# Fitting a helical minibinder to a FeoA-like domain

A surface that mixes hydrocarbon with polar groups poses a double problem: a binder must cover the greasy parts while replacing the hydrogen bonds that buried polar atoms once made with water. The site on this target, a ferrous iron transporter FeoA-like domain-containing protein from a Micrarchaeota archaeon, is such a surface, with leucine, valine and methionine side chains beside exposed strand backbone.

Target sequence: MAKVSLRALNERESGIVVKIDAEPQLRRHLTEMGFDPGSIITVINKGMAGLMVVQIKGCCRVAVSREMAGQIYVDKLEEEFRPGPCGHRRGRRGMGRRHRWW

Starting binder, 78 residues: PSVRERLERLIERIESEVGPVEALNFILRQMERAESPRAFIRFAKRIYRRVVELRPELKKFTKMFDSFMKWLEDMINQ

Co-folded model of the target and the binder:
């Protein structure tokens, strides 16, 4: 597993938080947002100006600045570690719950 | 304090490195709970425009805000 900053991950890539290398006030804030060591993070969108949106597994989507993301270090997961609904390594698009997202 | 007042305060304090991001995350949390996400997006855009009219120095975050709101609109339209 490679240790990289969260900023370096591309959309659909995931990593496990290892540490936050930031000033204490910012580190506390990022921890409160859900970036505890051990948290699994997936990049949802990276095409915004100065921002990334990520999913914290079991929690919520969170926006971070690119500067903030550069101070969060993760162990990058390989793409075959993506969850499969039935233990197969096939991707699934048929969640069937898009209407409940509102 | 109202959602409007909280959003205005968060945007006005964007000189800190977390200020504008806090406002965007607040918007994201409200979107997840909103009965009318489109109405909330229009409301948030109106508030942002008002804040920039009162505090022109905040224009530097307009690209960030606009790109975020575009992403939210795209999510709703899926």
């Amino acid at each position: 597993m490679a240790k990289v900053s969260l900023r370096a991950l591309n959309e659909r890539e995931s990593g496990i938080v290892v540490k936050i290398d930031a000033e204490p006030q910012l580190r506390r804030h990022l921890t409160e947002m859900g970036f505890d060591p051990g948290s699994i993070i997936t990049v949802i969108n990276k095409g915004m100006a100065g921002l990334m949106v990520v999913q914290i597994k079991g929690c919520c989507r969170v926006a971070v600045s690119r500067e903030m993301a550069g101070q969060i270090y993760v162990d990058k997961l390989e793409e075959e570690f993506r969850p499969g609904p039935c233990g197969h390594r096939r991707g699934r698009r048929g969640m069937g719950r898009r209407h409940r997202w509102w | 304090p109202s959602v409007r007042e909280r959003l205005e305060r968060l945007i006005e304090r964007i000189e800190s490195e977390v200020g504008p991001v806090e406002a965007l995350n607040f918007i994201l949390r409200q979107m997840e709970r909103a009965e009318s996400p489109r109405a909330f997006i229009r409301f948030a855009k109106r508030i942002y425009r008002r804040v920039v009219e009162l505090r022109p120095e905040l224009k530097k975050f307009t690209k960030m805000f606009d790109s975020f709101m575009k992403w939210l609109e795209d999510m709703i339209n899926q």

Every structure and binding change here is a computer prediction, not a measurement. The binder meets the target with its second and fourth helices. Each round makes substitutions in the working design, the best binder so far, and target residues are always labelled as such.

## Round 1: Glu22 to Tyr, Met64 to Phe

Glu22 lies against target His29, and Met64 against target Leu51. With both replaced, predicted recognition of the target is far poorer than in the starting design. No reliable binding arrangement emerges. Rigid rings may fit badly where flexible chains sat, but either substitution could be responsible.

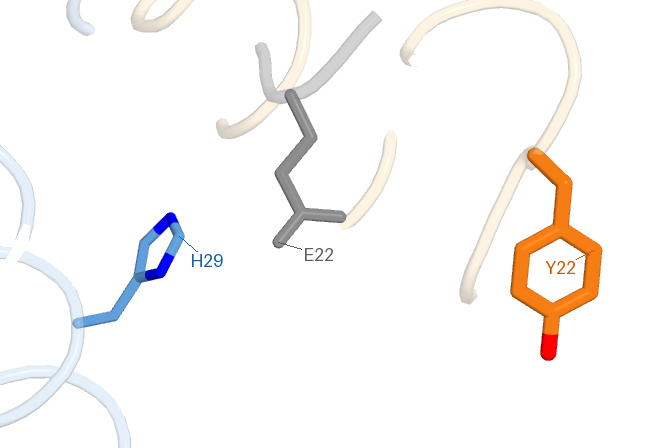
Glu22 to Tyr near target His29, with the old side chain gray, the new one orange and target residues blue. These views use one predicted model apiece and draw its polar contacts as dashes; some don't hold up in repeat predictions, and the text doesn't count them.

## Round 2: Glu17 to Arg, Val21 to Ala, Arg29 to Phe, Phe68 to Gln

Glu17 sits near the like charge of target Glu67, and Val21 touches target Val64, Ser65 and Met68. Arg29 rests on target Cys60 and hydrogen-bonds to that chain's Arg61 backbone, while Phe68 covers target Met48 and Leu51. The computed outcome for binding is a steep decline, and the variant cannot be placed with confidence. Lost packing and a lost hydrogen bond plausibly outweigh any relief of repulsion.

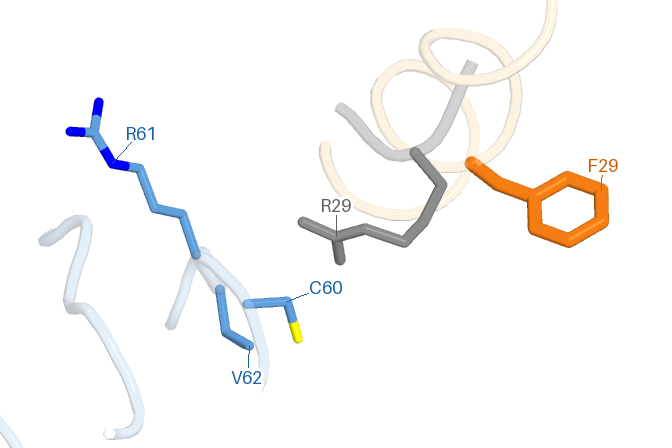
Arg29 to Phe beside target Cys60, Arg61 and Val62.

## Round 3: Ser67 to Ile, Trp71 to Ser

Ser67 touches target Met48 and hydrogen-bonds to the backbone of target Ala49. Trp71 spans target Asn45, Met48 and Val53. Should these substitutions be adopted, the target is expected to be held far more weakly. The position of the binder becomes uncertain, perhaps because isoleucine has no hydroxyl and serine cannot fill the space of a ring.

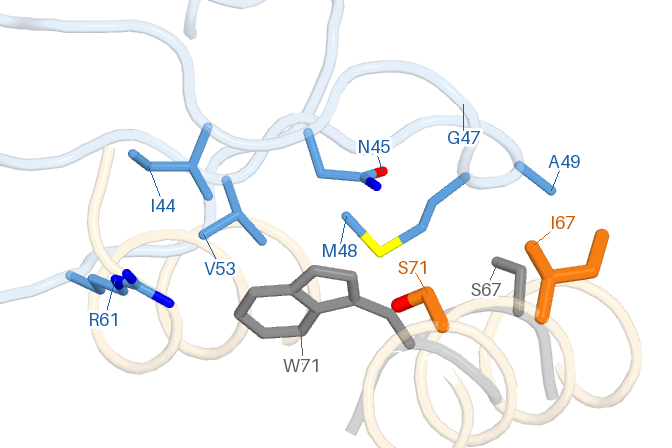
Trp71 to Ser and Ser67 to Ile near target Asn45, Met48, Ala49 and Val53.

## Round 4: Glu22 to Asp, Val51 to Ile, Glu53 to Lys, Trp71 to Tyr

Glu22 meets target His29, and Trp71 covers target Asn45, Met48 and Val53. Val51 and Glu53, in the third helix, make no lasting contact. The variant's affinity is estimated to be higher, and it becomes the working design.

Tyr71 keeps the tryptophan's contacts and adds a hydrogen bond to target Arg61, while Phe68 gains target Ala63. Asp22 only grazes the histidine, and Ile51 and Lys53 stay clear of the target. A ring with a polar tip is an attractive explanation, although the four substitutions cannot be separated.

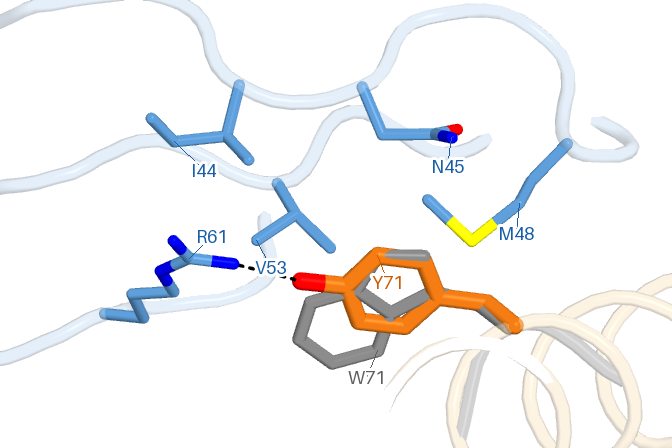
Trp71 to Tyr among target Asn45, Met48, Val53 and Arg61.

## Round 5: Phe26 to His, Gln30 to Asn

Neither second-helix residue touches the target consistently. In this variant, modelled recognition is poorer than in the working design. The binder docks differently, with His26 on target Ile40 and Asn30 on target Phe81. Losing the phenylalanine might disturb the binder's own packing.

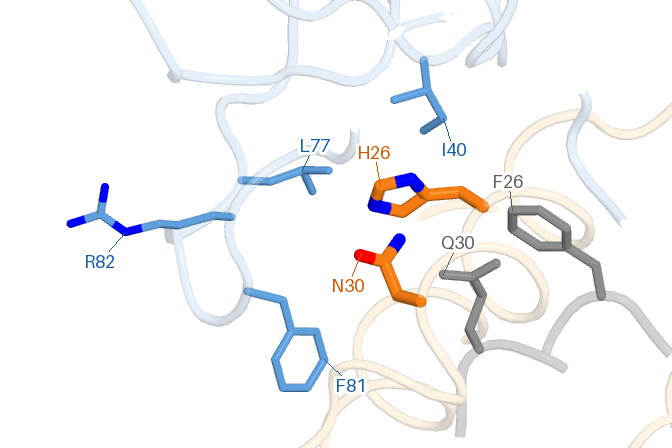
Phe26 to His and Gln30 to Asn with target Ile40, Leu77, Phe81 and Arg82.

## Round 6: Arg6 to Thr, Glu35 to Arg

Arg6, in the first helix, and Glu35, in a loop, have no stable target partner. The predicted outcome is a large decline in binding. The binder takes another position, with Thr6 still free and Arg35 near target Arg82. Those like charges may repel, but they do not explain why the original arrangement is abandoned.

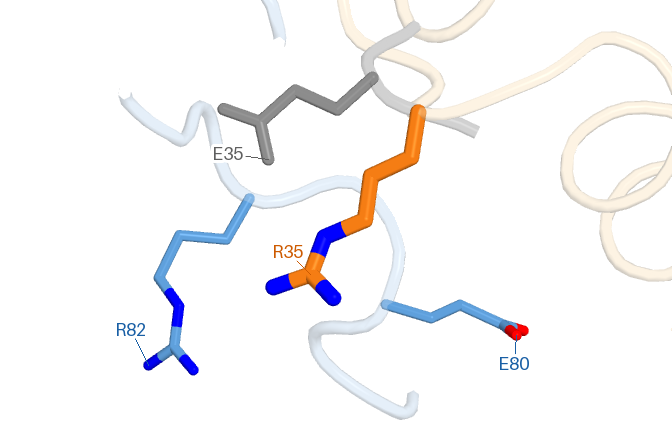
Glu35 to Arg near target Glu80 and Arg82.

## Round 7: Arg13 to Gly, Ser16 to Gly

Arg13, in the first helix, and Ser16, in the following loop, make no lasting target contact. With these substitutions the target is expected to be held more tightly, and both join the working design. Neither glycine engages the target, so contacts offer no explanation. Extra backbone freedom may ease the turn into the second helix.

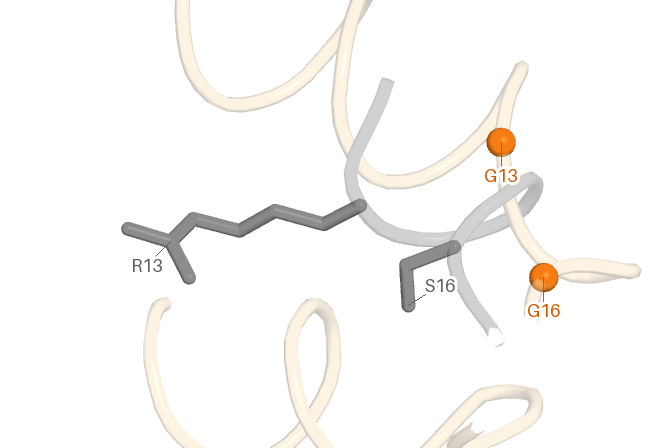
Arg13 to Gly and Ser16 to Gly, with no target residue close enough to draw.

## Round 8: Val21 to Phe, Lys63 to Val

Val21 sits against target Val64, Ser65 and Met68, and Lys63 against target Ala49. The variant's estimated affinity is much lower than that of the working design. Phe21 additionally reaches target Leu51 and Ala63, but Val63 scarcely meets target Ala49, and Phe68 loses target Met48. The larger ring may wedge the fourth helix away, so touching more residues need not mean fitting better.

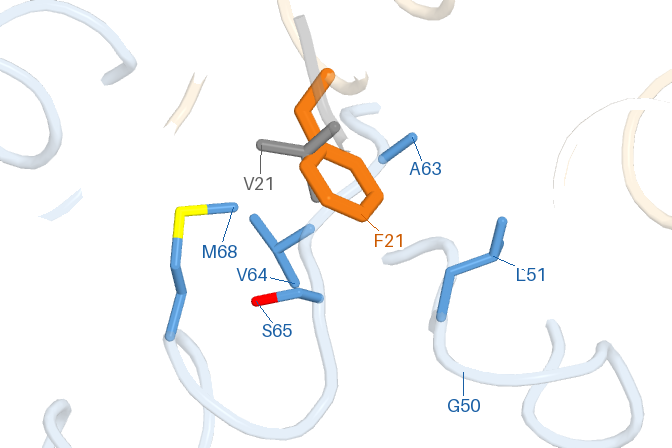
Val21 to Phe among target Leu51, Ala63, Val64, Ser65 and Met68.

## Round 9: Met31 to Tyr, Pro37 to Phe

Met31 brushes target Trp102, and Pro37 rests against it. Predicted recognition in the variant is far poorer. Neither new ring holds a target contact, the binder shifts, and Arg29 leaves target Cys60. Replacing the proline may reshape the start of the third helix.

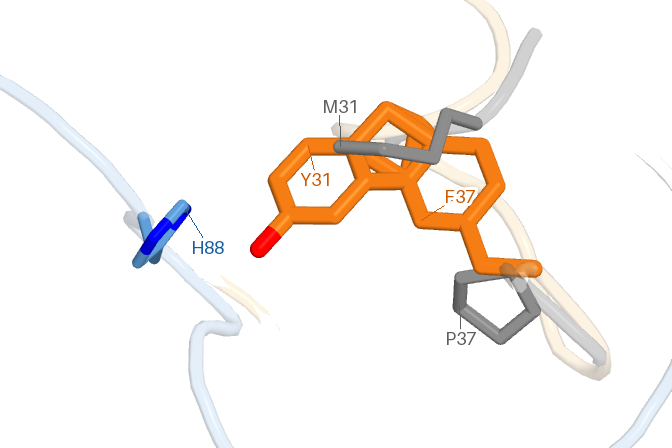
Pro37 to Phe and Met31 to Tyr, shown with target His88.

## Round 10: Leu28 to Glu, Tyr71 to Phe

Leu28 leans on target Arg61. Tyr71 hydrogen-bonds to that arginine and covers target Asn45, Met48 and Val53. The modelled outcome for binding is a sharp decline. The binder relocates, and neither new residue keeps a steady contact. Although glutamate could pair with arginine, this site may need hydrocarbon against the arginine's stem, a hydroxyl to bond with it, or both.

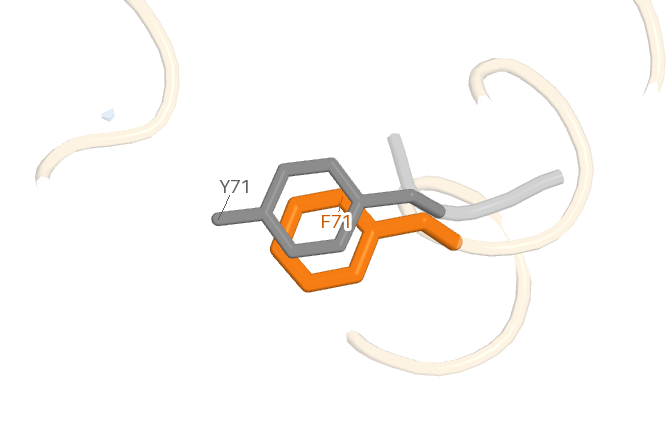
Tyr71 to Phe, with no target residue close enough to draw.

## Round 11: Val18 to Tyr, Val21 to Ile, Met31 to Gly, Lys63 to Gly

Val18 touches target His29, and Val21 meets target Val64, Ser65 and Met68. Met31 grazes target Trp102, and Lys63 lies on target Ala49. Should all four be replaced, the target is predicted to be held much more weakly.

Tyr18 adds target Leu26 and Met68, Ile21 keeps the valine's partners, and both glycines lose touch. Leu28, Phe40 and Leu72 gather on target Trp102, but Leu28, Arg29 and Phe68 release target Arg61, Cys60 and Ala63, respectively. The strand contacts appear to be worth more than their replacements.

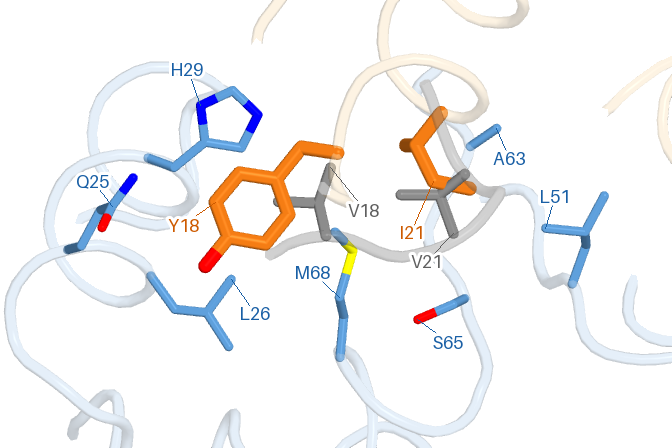
Val21 to Ile and Val18 to Tyr near target Leu26, His29, Ser65 and Met68.

## Round 12: Pro20 to Met, Ala39 to Gly

Pro20, in the second helix, and Ala39, in the third, have no regular target contact. Affinity is estimated to be higher, and the pair enters the working design. Neither new residue engages the target. However, Glu17 now touches and hydrogen-bonds to target Ser65, while Val21 gives up target Val64. Removing the proline may let the start of the helix settle differently.

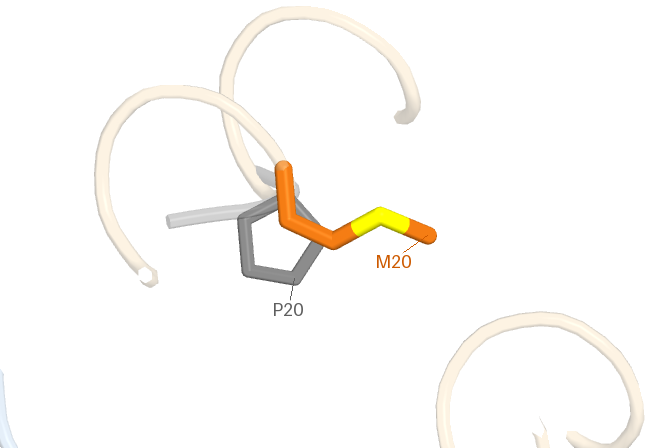
Pro20 to Met, with no target residue close enough to draw.

## Round 13: Val21 to Tyr, Leu28 to Met, Arg29 to Lys, Tyr71 to Lys

Val21 touches target Ser65 and Met68, and Tyr71 covers target Asn45, Met48 and Val53. Leu28, Arg29 and Tyr71 all engage target Arg61, with Arg29 also on target Cys60. Computed recognition is far poorer than in the working design, and no dependable arrangement is found. Crowding at position 21 and a positive Lys71 beside the target's arginine are plausible causes.

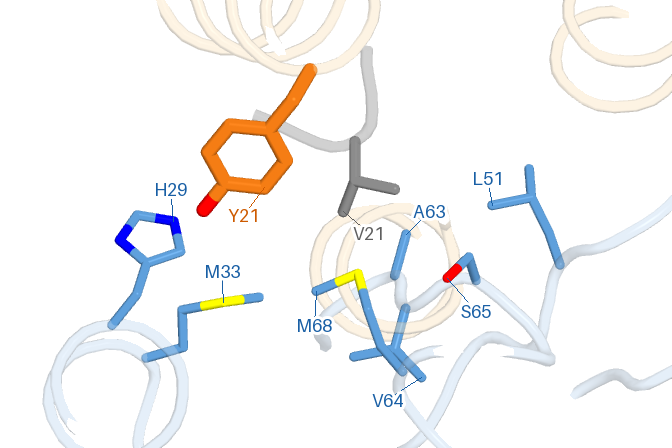
Val21 to Tyr near target Ala63, Val64, Ser65 and Met68.

## Round 14: Glu17 to Trp, Arg29 to Glu

Glu17 hydrogen-bonds to target Ser65, while Arg29 lies on target Cys60 and bonds to the target's Arg61 backbone. The predicted outcome is a severe decline in binding, with the binder's placement unresolved. Both hydrogen bonds are probably at risk, since glutamate cannot donate one as arginine does, and tryptophan has no carboxylate to accept one.

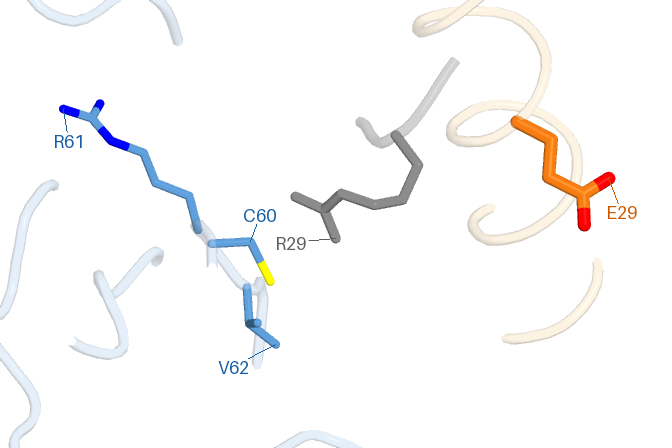
Arg29 to Glu beside target Cys60, Arg61 and Val62.

## Round 15: Val18 to Leu, Asp22 to Thr, Leu24 to Val, Ser67 to Phe

Val18 touches target His29, to which Asp22 now hydrogen-bonds. Leu24 covers target Leu51, and Ser67 meets target Met48 and Ala49, bonding to the alanine's backbone. With these substitutions, the target is expected to be held more weakly.

Leu18 adds target Met68, Val21 regains target Val64, and Met75 finds target Trp101. Yet Thr22 loses the histidine, Val24 only skims target Leu51 and Ala63, and Phe67 keeps its packing without the hydrogen bond. The added nonpolar contact apparently does not repay these losses.

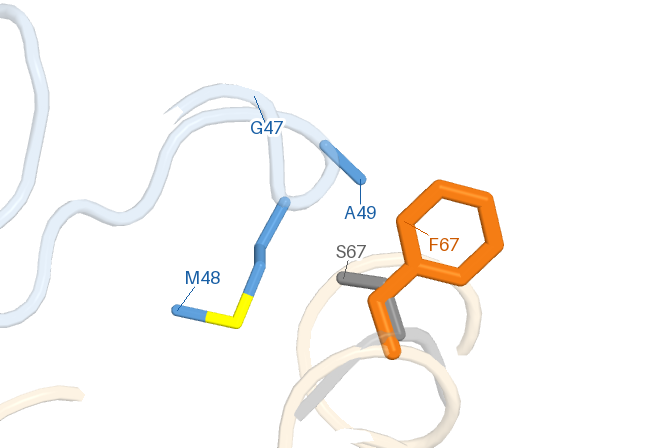
Ser67 to Phe beside target Gly47, Met48 and Ala49.

## Round 16: Phe68 to Val, Tyr71 to Leu

Phe68 covers target Met48, Leu51 and Ala63. Tyr71 spans target Asn45, Met48 and Val53 and bonds to target Arg61. The variant's affinity is estimated to be far lower.

Val68 hardly reaches target Met48 and Leu51, and Leu71 retains only the methionine. Met75 gains target Trp101, but Val21, Leu24 and Leu28 lose target Ser65, Leu51 and Arg61, respectively. The smaller side chains seem to underfill the patch, loosening the neighbouring helix too.

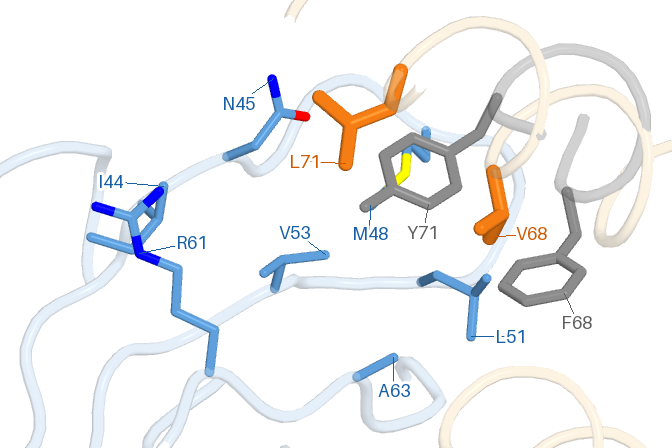
Tyr71 to Leu and Phe68 to Val among target Asn45, Met48, Leu51, Val53 and Arg61.

## The resulting design

The best design is that of round 12, which also carries the substitutions of rounds 4 and 7. It is predicted to bind far better than the starting design, through a confidently modelled interface.

Final sequence: PSVRERLERLIEGIEGEVGMVDALNFILRQMERAESPRGFIRFAKRIYRRIVKLRPELKKFTKMFDSFMKYLEDMINQ

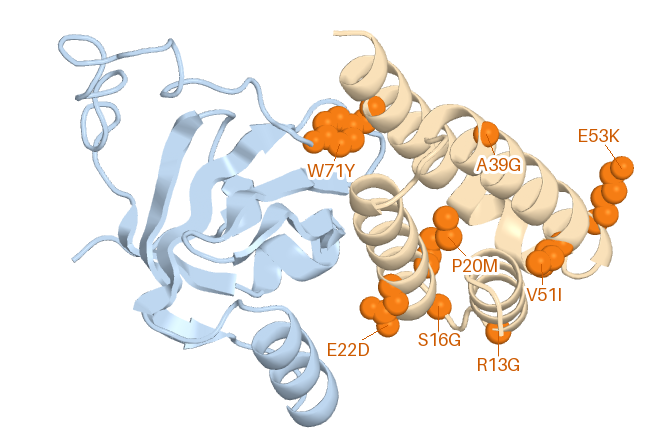
The final complex, with the target pale blue, the binder pale orange and side chains that differ from the start as orange spheres.

## What the target asks of a binder

Because substitutions came in groups, preferences at single positions remain inferences. On the fourth helix, the predictions favor aromatic cover for target Met48, Leu51 and Val53: Phe68, together with a Tyr71 whose hydroxyl can reach target Arg61. Met64 adds nonpolar packing, and Ser67 supplies a small hydrogen-bond partner for the backbone of target Ala49.

On the second helix, they favor compact valines at 18 and 21 and leucines at 24 and 28. Asn25 and Arg29 hydrogen-bond to the target's strand backbone, while the acidic Glu17 and Asp22 pair with target Ser65 and His29. At the margin, binder Met31, Glu32, Met75 and Ile76 surround target Trp102.

The predictions argue against rings at position 21, nonaromatic replacements at 68 and 71, and trading hydrogen bonds or strand contacts for extra bulk. They favor keeping this contact face largely intact while exploring the positions that support it.